# Residue choice at the interface between a nanobody and the protease Prp

The target was the ribosomal processing cysteine protease Prp from *Mageeibacillus indolicus*; the sequence used may be one domain of it.

Target sequence: MITVTFHSLAAESQLNGFSLVGHAGYAKPGQPDIVCAALTALSTGTIGTLQDILQVPIAYEVEDGNIACMVRTDGLDAGKLHDVDLILRSLQLAVQQIELSYGDEYVKIN

Starting nanobody: QVQLVESGGGLVQAGGSLRLSCAASGSDLSDFLTGWYRQAPGKQRELVAAIFISDFADYADSVKGRFTLSRDNAKNTVYLQMNSLKPEDTAVYYCNVAYQRDYWGQGTQVTVSS

Predicted starting complex, target first:
Amino acid sequence: MITVTFHSLAAESQLNGFSLVGHAGYAKPGQPDIVCAALTALSTGTIGTLQDILQVPIAYEVEDGNIACMVRTDGLDAGKLHDVDLILRSLQLAVQQIELSYGDEYVKIN
Amino acid sequence: QVQLVESGGGLVQAGGSLRLSCAASGSDLSDFLTGWYRQAPGKQRELVAAIFISDFADYADSVKGRFTLSRDNAKNTVYLQMNSLKPEDTAVYYCNVAYQRDYWGQGTQVTVSS
Repeated sequence: MITVTFHSLAAESQLNGFSLVGHAGYAKPGQPDIVCAALTALSTGTIGTLQDILQVPIAYEVEDGNIACMVRTDGLDAGKLHDVDLILRSLQLAVQQIELSYGDEYVKIN
Repeated sequence: QVQLVESGGGLVQAGGSLRLSCAASGSDLSDFLTGWYRQAPGKQRELVAAIFISDFADYADSVKGRFTLSRDNAKNTVYLQMNSLKPEDTAVYYCNVAYQRDYWGQGTQVTVSS
């Protein structure tokens, strides 16, 4: 199972990061896992959007069973914070659709 | 349910040190990224530092070289060692492991006098 967490600056506040931990376990041993592949593409695409398109400072980690990203919020104006939140909520929606399609035994949002 | 307790704040003179603690119950901090945040009066809350699952730590530019994150998995606790404190570090400090619907403590006040 992959556990997906979205980080926020404060309770009921704007999102500033995400974490994906674990493995889906959808595929048979020795075969590509399409659930893992989908989440890796979405999460690394989101990292690329934050870094290369929006050009906000981030820290991130991409390892087997561990993908995480945090936006450095110090010095960002309200417009950049809005855009970060929008991009991360788009990822959240996409992950919710994967959870719905494959079941929460493979992907679960905390 | 997860509860986070921040402690270790206080009043210190500029150039002094404090160590903040973030202790968790109901969840294992080693399974998740942990962030330290701060909020000064009239300012937005900002990320100060984060420790990733691999123990990689990242810091805001304003605190690099002065603050150090560490984790004690046996105590389910993350520490923020703050050295060379400045008046601009005055804020309420919060730790967060960020679950859906966010679990935040009350924070711990740090006041740095000139």

Structures and binding effects alike were computed, not measured; however plausible, they remain predictions. Residues are numbered sequentially along each chain, not by an antibody scheme.

## CDR2 and CDR3 at the target's strands

The first step made two replacements in the starting nanobody: isoleucine 53 to arginine in CDR2, and glutamine 100 to glutamate in CDR3. Ile53 had lain against the target's Val21 and Asn66, while Gln100 only grazed Asn110. The pair ranked better than the start and became the incumbent. Arg53 kept its contact with Val21, and Glu100 still only grazed Asn110. Elsewhere, the binder's Asp61 formed a salt bridge with the target's Arg72. That pairing of opposite charges may have contributed, but the step cannot separate the two replacements.

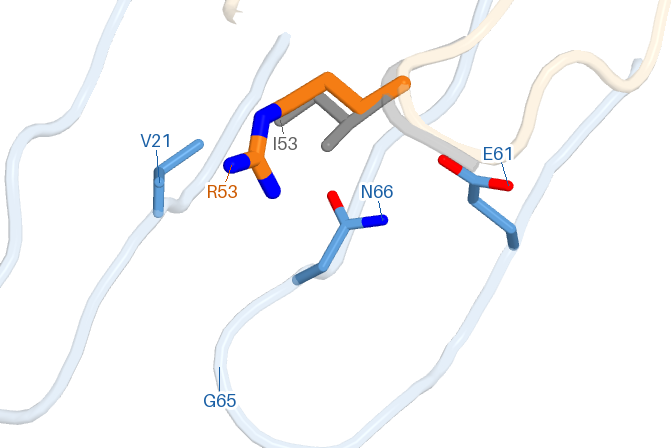
Isoleucine 53 to arginine, with the old side chain in gray, the new one in orange and the target's Val21, Glu61, Gly65 and Asn66 in blue. Only one of the repeated predictions is pictured each time, with dashes for its possible hydrogen bonds; the text follows the consensus of the predictions, so the two can differ.

The next step combined phenylalanine 32 to serine in CDR1 with arginine 101 to glycine in CDR3. Phe32 had no steady contact with the target, and Arg101 made only a slight one with Asn110. Together the replacements were predicted to be advantageous, and both were carried forward. Ser32 still met nothing on the target; Gly101 lightly touched Thr5 and Asn110. Two neighboring contacts with Thr5, from Ala98 and the backbone of Tyr99, disappeared. The contacts therefore do not explain the gain, nor do they show which replacement mattered.

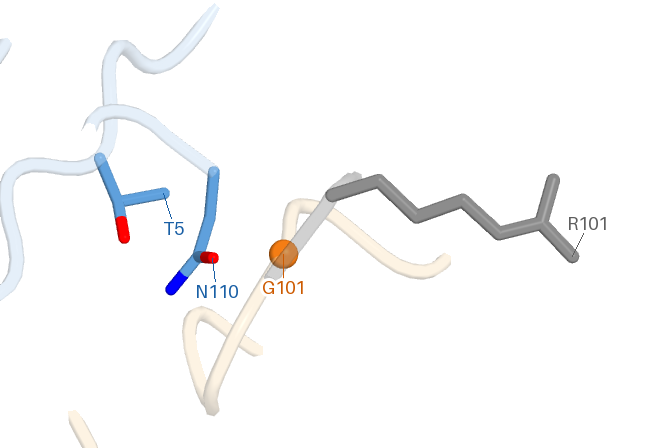
Arginine 101 to glycine, near the target's Thr5 and Asn110.

Aspartate 102, near the end of CDR3, was then replaced by glutamine. In the incumbent, Asp102 had only light contact with the target's Thr5, Phe6, His7 and Ser8. The calculation favored glutamine, which entered the incumbent. Gln102 lay against His7 and hydrogen-bonded to Ser8, both to its backbone and to the residue's side chain. A likely reason is that glutamine is longer than aspartate and carries no charge, yet can still form hydrogen bonds.

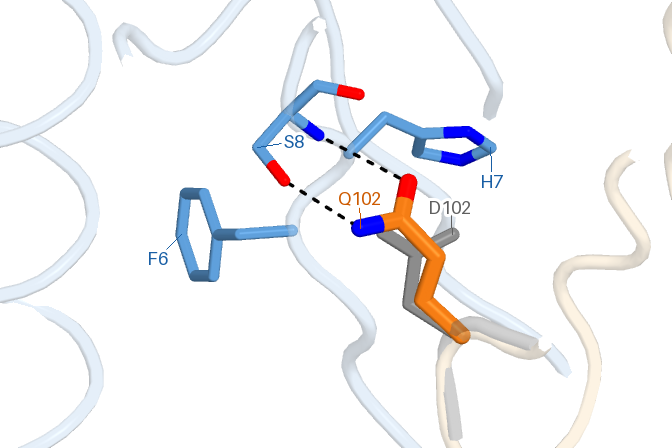
Aspartate 102 to glutamine, beside the target's Phe6, His7 and Ser8.

## Residues 53 and 102, and the CDR1 contact

The following step changed arginine 53 to serine and glutamine 102 to asparagine. By now Arg53 touched Val21 and Asn66, and its backbone hydrogen-bonded to the target's Glu61; Gln102 held His7 and Ser8 as just described. The double replacement ranked far worse and was dropped. Ser53 hydrogen-bonded to Glu61 and Asn66, while Asn102 moved to Thr5 and the backbone of Phe6. Binder residues Gln44, Arg45 and Phe52 also lost contacts, with Gln14, Ala10 and Met70 respectively. Both new side chains are shorter, which may have weakened the fit, though the blame cannot be divided between them.

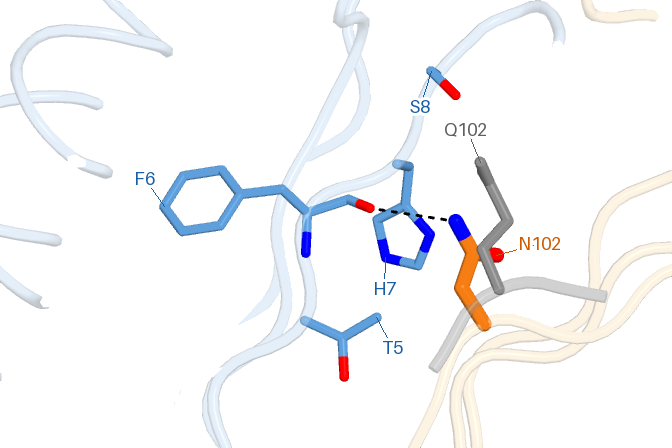
Glutamine 102 to asparagine, with the target's Thr5, Phe6, His7 and Ser8.

Leucine 33 to tryptophan in CDR1 was tried together with glycine 101 to alanine. Leu33 rested against the target's His7 and Met70, and Gly101 lightly touched Thr5 and Asn110. This pair was strongly disfavored by the calculation, so the incumbent stood. Trp33 met the same two residues, Ala101 kept the same slight contacts, and the backbone of Glu100 even gained a hydrogen bond to Asn110. Nothing in these contacts accounts for the large drop; the bulk of tryptophan at an already occupied site is one possible cause.

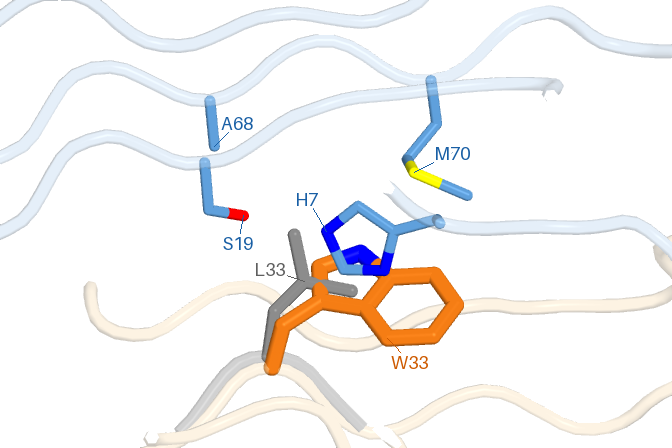
Leucine 33 to tryptophan, near the target's His7, Ser19, Ala68 and Met70.

Arginine 53 was next replaced by glycine, with no other change. The residue being removed spanned Val21 and Asn66 and held Glu61 through its backbone. Glycine was predicted to be severely damaging and was not kept. Gly53 made only slight contact with Glu61 and Asn66. The backbone of neighboring Ser54 picked up a hydrogen bond to Glu61, but Gln44 lost its bond to Gln14 and Phe52 its contact with Met70. Because this replacement stood alone, it suggests that position 53 needs a side chain to cover this surface.

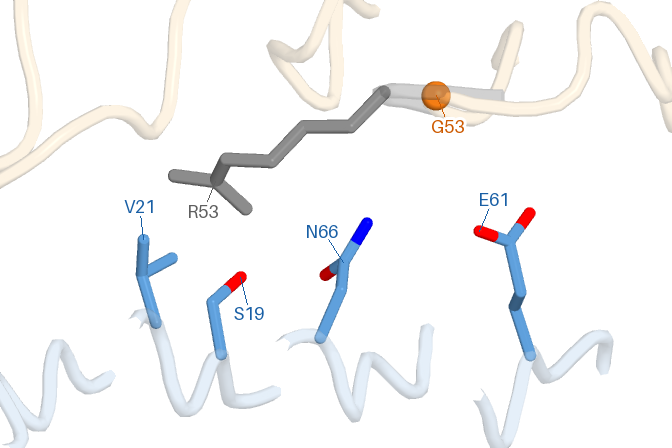
Arginine 53 to glycine, with the target's Ser19, Val21, Glu61 and Asn66.

## The CDR2 flank and the tip of CDR3

Tyrosine 59, at the end of CDR2, was changed to serine. The tyrosine did no more than graze the target's Arg72. The replacement was tolerated, ranking level with the incumbent, which was left unchanged. Ser59 grazed Arg72 in the same way, while the binder's Ser62 formed hydrogen bonds to Asp74 through both its side chain and its backbone. The even result probably reflects how little Tyr59 had contributed.

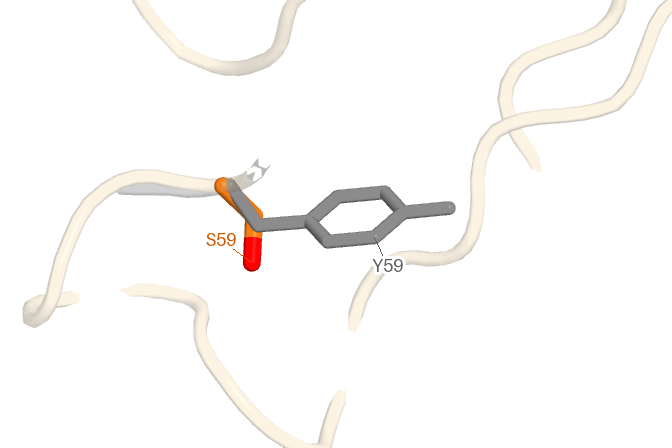
Tyrosine 59 to serine, where no target residue lies close enough to be drawn.

Glutamate 100 to glycine tested the tip of CDR3. Glu100 had slight contact with the target's Thr3, Thr5 and Asn110. The calculation saw no real difference, and glutamate stayed in the incumbent. The backbone of Gly100 hydrogen-bonded to Thr5, and neighboring Tyr99 settled against Thr3 and Val21. The glutamate side chain thus appears dispensable here, perhaps because its own contacts were so light.

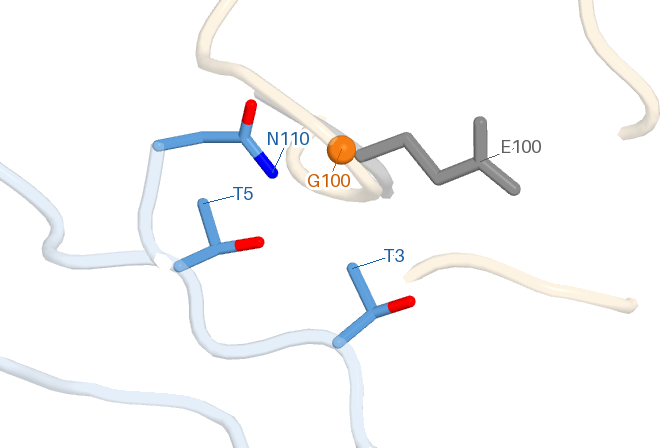
Glutamate 100 to glycine, near the target's Thr3, Thr5 and Asn110.

A further step joined aspartate 58 to glutamine in CDR2 with glutamate 100 to leucine. Asp58 touched Ala59 and formed a salt bridge with the target's Arg72; Glu100 had only its light contacts. The combination was expected to hurt binding badly and was set aside. The model gave no dependable placement for the variant, so its new contacts cannot be read. Glutamine is neutral and could not have kept the salt bridge, a plausible cost, but leucine 100 may also have played a part.

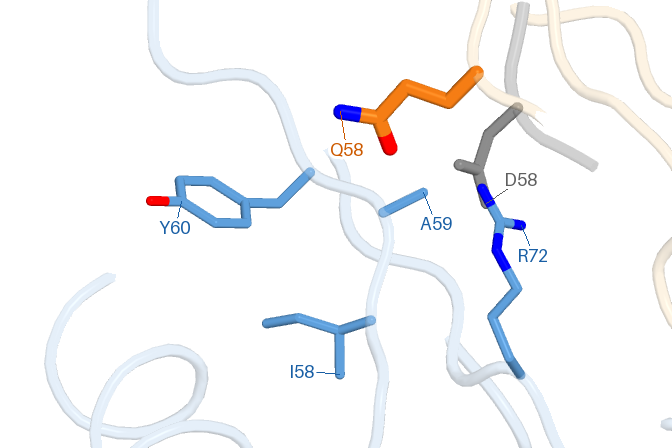
Aspartate 58 to glutamine, beside the target's Ile58, Ala59, Tyr60 and Arg72.

## Phe52 and the loops on either side

Phenylalanine 52, in CDR2, was replaced by serine alone. The phenylalanine lay across five target residues: Ala59, Tyr60, Glu61, Ala68 and Met70. Serine ranked far worse, and Phe52 was retained. No trustworthy pose was obtained for the variant. The likeliest reason is size and polarity: serine is too small and too polar to replace a broad aromatic ring over a largely nonpolar patch.

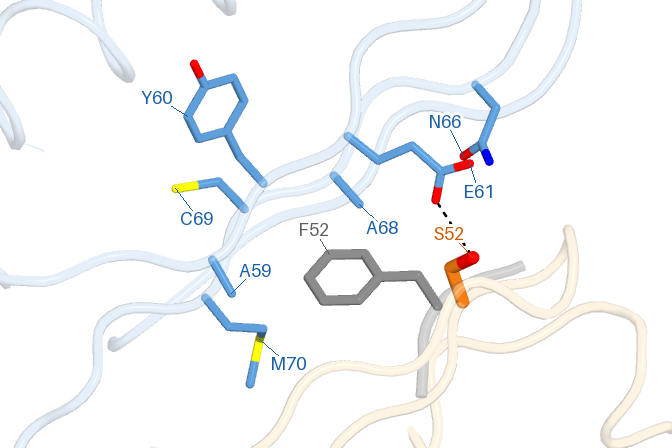
Phenylalanine 52 to serine, with the target's Ala59, Tyr60, Glu61, Asn66, Ala68, Cys69 and Met70.

Back in CDR3, glutamate 100 to isoleucine was paired with glycine 101 to leucine. Both original residues made only slight contacts, Glu100 with Thr3, Thr5 and Asn110, and Gly101 with the last two. The pair was predicted to be heavily damaging and went no further. Yet the backbone of Ile100 hydrogen-bonded to Thr5 and Asn110, and Leu101 lay against Asn110. Added contacts did not bring a better ranking. Two bulky, greasy side chains beside polar target residues may be a poor match, though neither was tested alone.

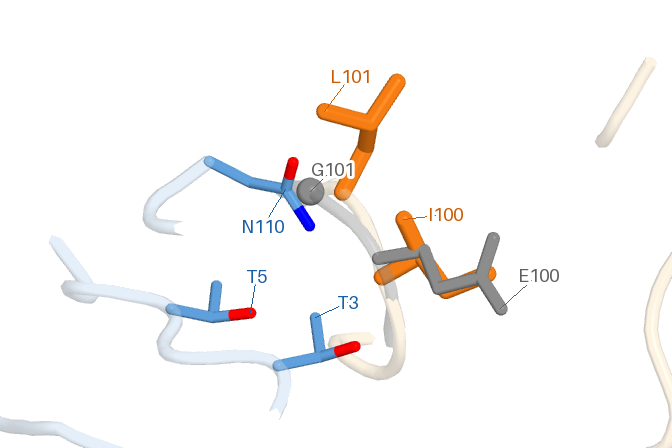
Glutamate 100 to isoleucine and glycine 101 to leucine, near the target's Thr3, Thr5 and Asn110.

Two charge-preserving replacements followed: arginine 53 to lysine and aspartate 58 to glutamate. Arg53 still covered Val21 and Asn66 and held Glu61 by its backbone, while Asp58 paired with Arg72 and touched Ala59. The double variant ranked worse, and the incumbent remained. Lys53 kept Asn66 and the backbone bond but not Val21; Glu58 kept the salt bridge and Ala59. Contacts elsewhere changed both ways, including the loss of Tyr37's hydrogen bond to Asn16. Since charge was preserved at both sites, altered side-chain size or shape is the likelier cause.

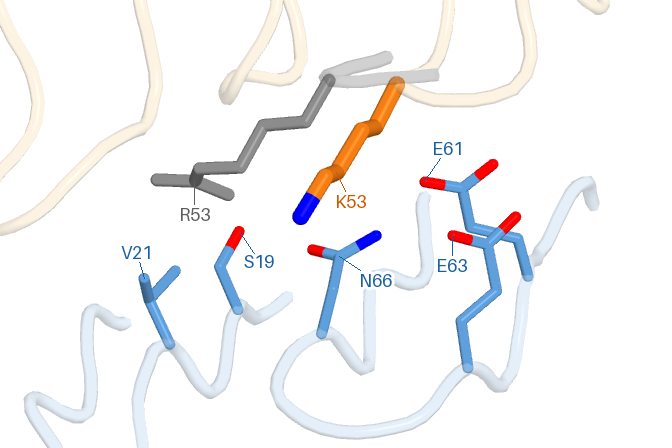
Arginine 53 to lysine, with the target's Ser19, Val21, Glu61, Glu63 and Asn66.

Phenylalanine 52 to threonine was then combined with tyrosine 59 to lysine. The contrast between the old residues was marked: Phe52 covered its five-residue patch, whereas Tyr59 merely grazed Arg72. The outcome was a steep predicted loss, and neither replacement was adopted. With no reliable pose, the new contacts are unknown. Threonine's small size is a probable handicap at position 52, but lysine 59, a positive charge placed near the target's Arg72, could have added to it.

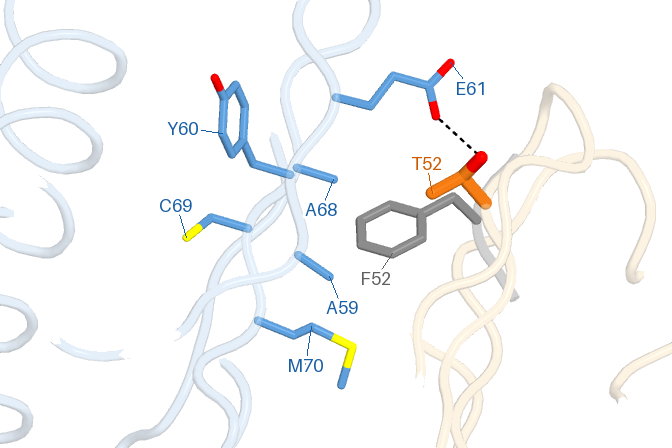
Phenylalanine 52 to threonine, beside the target's Ala59, Tyr60, Glu61, Ala68, Cys69 and Met70.

Aspartate 58 to glutamate returned, this time with glycine 101 to threonine. As before, Asp58 bridged to Arg72 and Gly101 had only slight contacts with Thr5 and Asn110. The calculation strongly disfavored the pair, leaving the incumbent in place. Glu58 preserved the salt bridge, and Thr101 touched the same residues as glycine. The backbones of Tyr99 and Glu100 gained hydrogen bonds, to Thr5 and Asn110, while Gln44 lost its bond to Gln14. The contacts do not explain so large a fall.

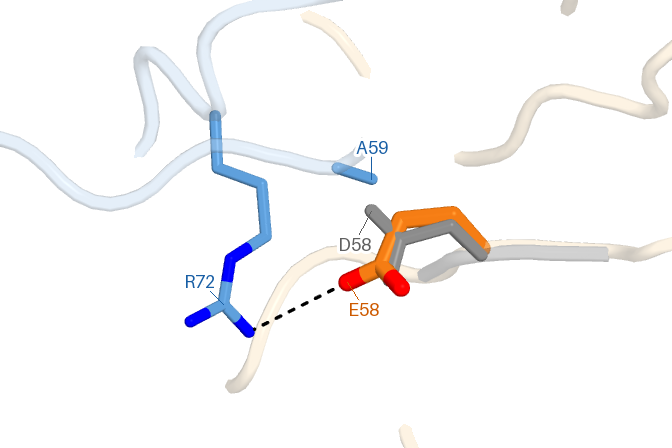
Aspartate 58 to glutamate, near the target's Ala59 and Arg72.

The next variant carried phenylalanine 52 to methionine and arginine 53 to leucine. These neighbors together covered much of the target surface from Val21 to Met70. The variant ranked far below the incumbent and was discarded. Met52 kept Ala59 and Glu61 but lost Tyr60, Ala68 and Met70; Leu53 kept Val21 and Asn66 but not the backbone bond to Glu61. Methionine is nonpolar but not aromatic, so the missing ring may matter, although leucine 53 clouds that reading.

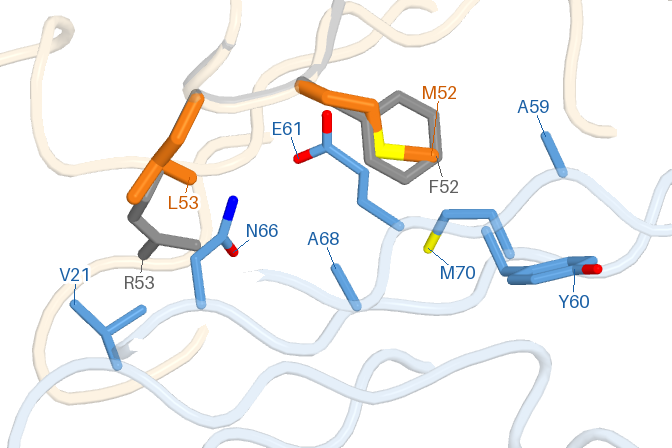
Phenylalanine 52 to methionine and arginine 53 to leucine, with the target's Val21, Ala59, Tyr60, Glu61, Asn66, Ala68 and Met70.

Phenylalanine 52 to aspartate was tested with phenylalanine 56 to tyrosine, also in CDR2. Phe52 held its usual patch; Phe56 only skimmed Ala59. A large loss was predicted, and both phenylalanines stayed. The variant had no dependable pose. Aspartate would place a negative charge near the target's Glu61 and among nonpolar side chains, a likely penalty, while the effect of tyrosine 56 remains unseparated.

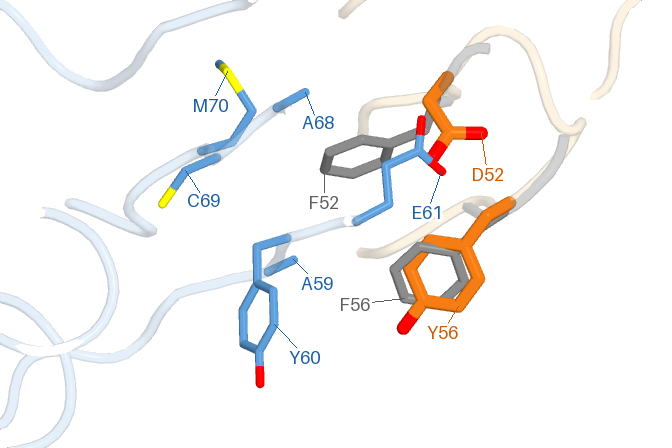
Phenylalanine 52 to aspartate and phenylalanine 56 to tyrosine, laid onto the earlier design's pose, with the target's Ala59, Tyr60, Glu61, Ala68, Cys69 and Met70.

## Position 53 and the base of CDR3

Arginine 53 was changed back to isoleucine, now among the other replacements already accepted. Arg53 had its established contacts with Val21, Asn66 and Glu61. The two residues ranked about equally, so arginine was kept. Ile53 retained Asn66 and the backbone hydrogen bond to Glu61 but gave up Val21. A positive charge therefore does not seem essential here; the bulk common to both side chains may be what counts.

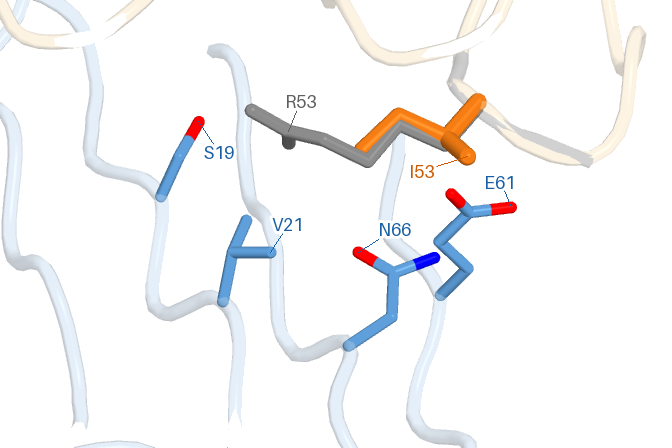
Arginine 53 to isoleucine, near the target's Ser19, Val21, Glu61 and Asn66.

Alanine 98, at the base of CDR3, was replaced by isoleucine. The small alanine made light contact with the target's Thr5 and His7. Isoleucine ranked better and was taken into the incumbent. Ile98 pressed more fully against the same two residues, although Leu33 lost its contact with His7. The larger nonpolar side chain probably fills space that alanine left open.

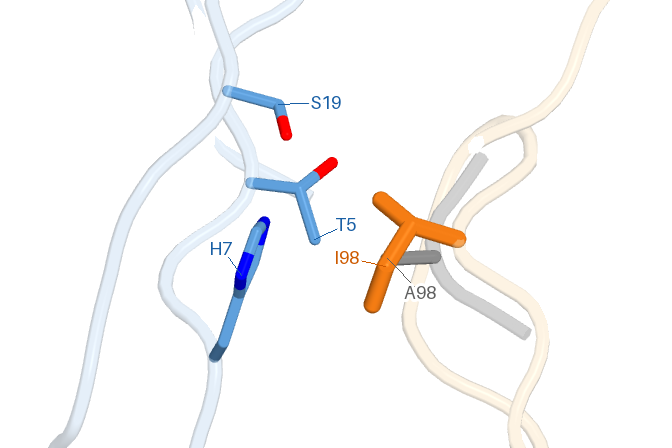
Alanine 98 to isoleucine, with the target's Thr5, His7 and Ser19.

That incumbent was the best design overall and ranked far better than the start. It carried Ser32, Arg53, Ile98, Glu100, Gly101 and Gln102.

Best design: QVQLVESGGGLVQAGGSLRLSCAASGSDLSDSLTGWYRQAPGKQRELVAAIFRSDFADYADSVKGRFTLSRDNAKNTVYLQMNSLKPEDTAVYYCNVIYEGQYWGQGTQVTVSS

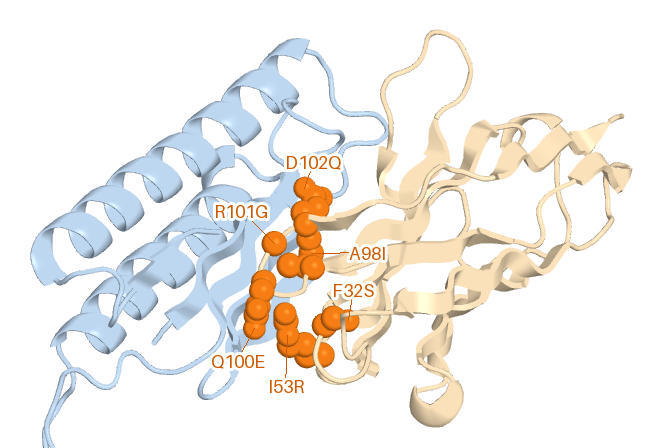
The whole final complex, with the target in pale blue, the binder in pale orange and the side chains that differ from the start as orange spheres.

## What this target wants from a binder

The predictions favor a broad aromatic side chain at position 52, against the target's Ala59, Tyr60, Glu61, Ala68 and Met70. Serine alone was far worse there; threonine, methionine and aspartate also fared badly, but each came with a second replacement. Position 53 wants a sizeable side chain over Asn66 and, ideally, Val21. Arginine and isoleucine ranked alike, and glycine should be avoided. Serine, lysine and leucine appeared only in losing pairs, so size alone may not be enough.

In CDR3, the predictions favor isoleucine over alanine at position 98, against Thr5 and His7, and glutamine over aspartate at position 102, where it reaches His7 and Ser8. Asparagine 102 was poor only in company with serine 53. Position 100 accepts glutamate or glycine; leucine and isoleucine are doubtful, having been tried only in pairs. Glycine is the safest choice at 101, since alanine, leucine and threonine all appeared in much worse pairs, none of which isolates this position.

Aspartate 58 is worth keeping for its salt bridge with Arg72. Glutamate preserved that bridge but lost ground in both pairs that contained it, so charge may not be the only requirement. Leucine 33 is best left alone, with the caution that tryptophan was never tested by itself. Position 59 has more freedom, as serine matched tyrosine.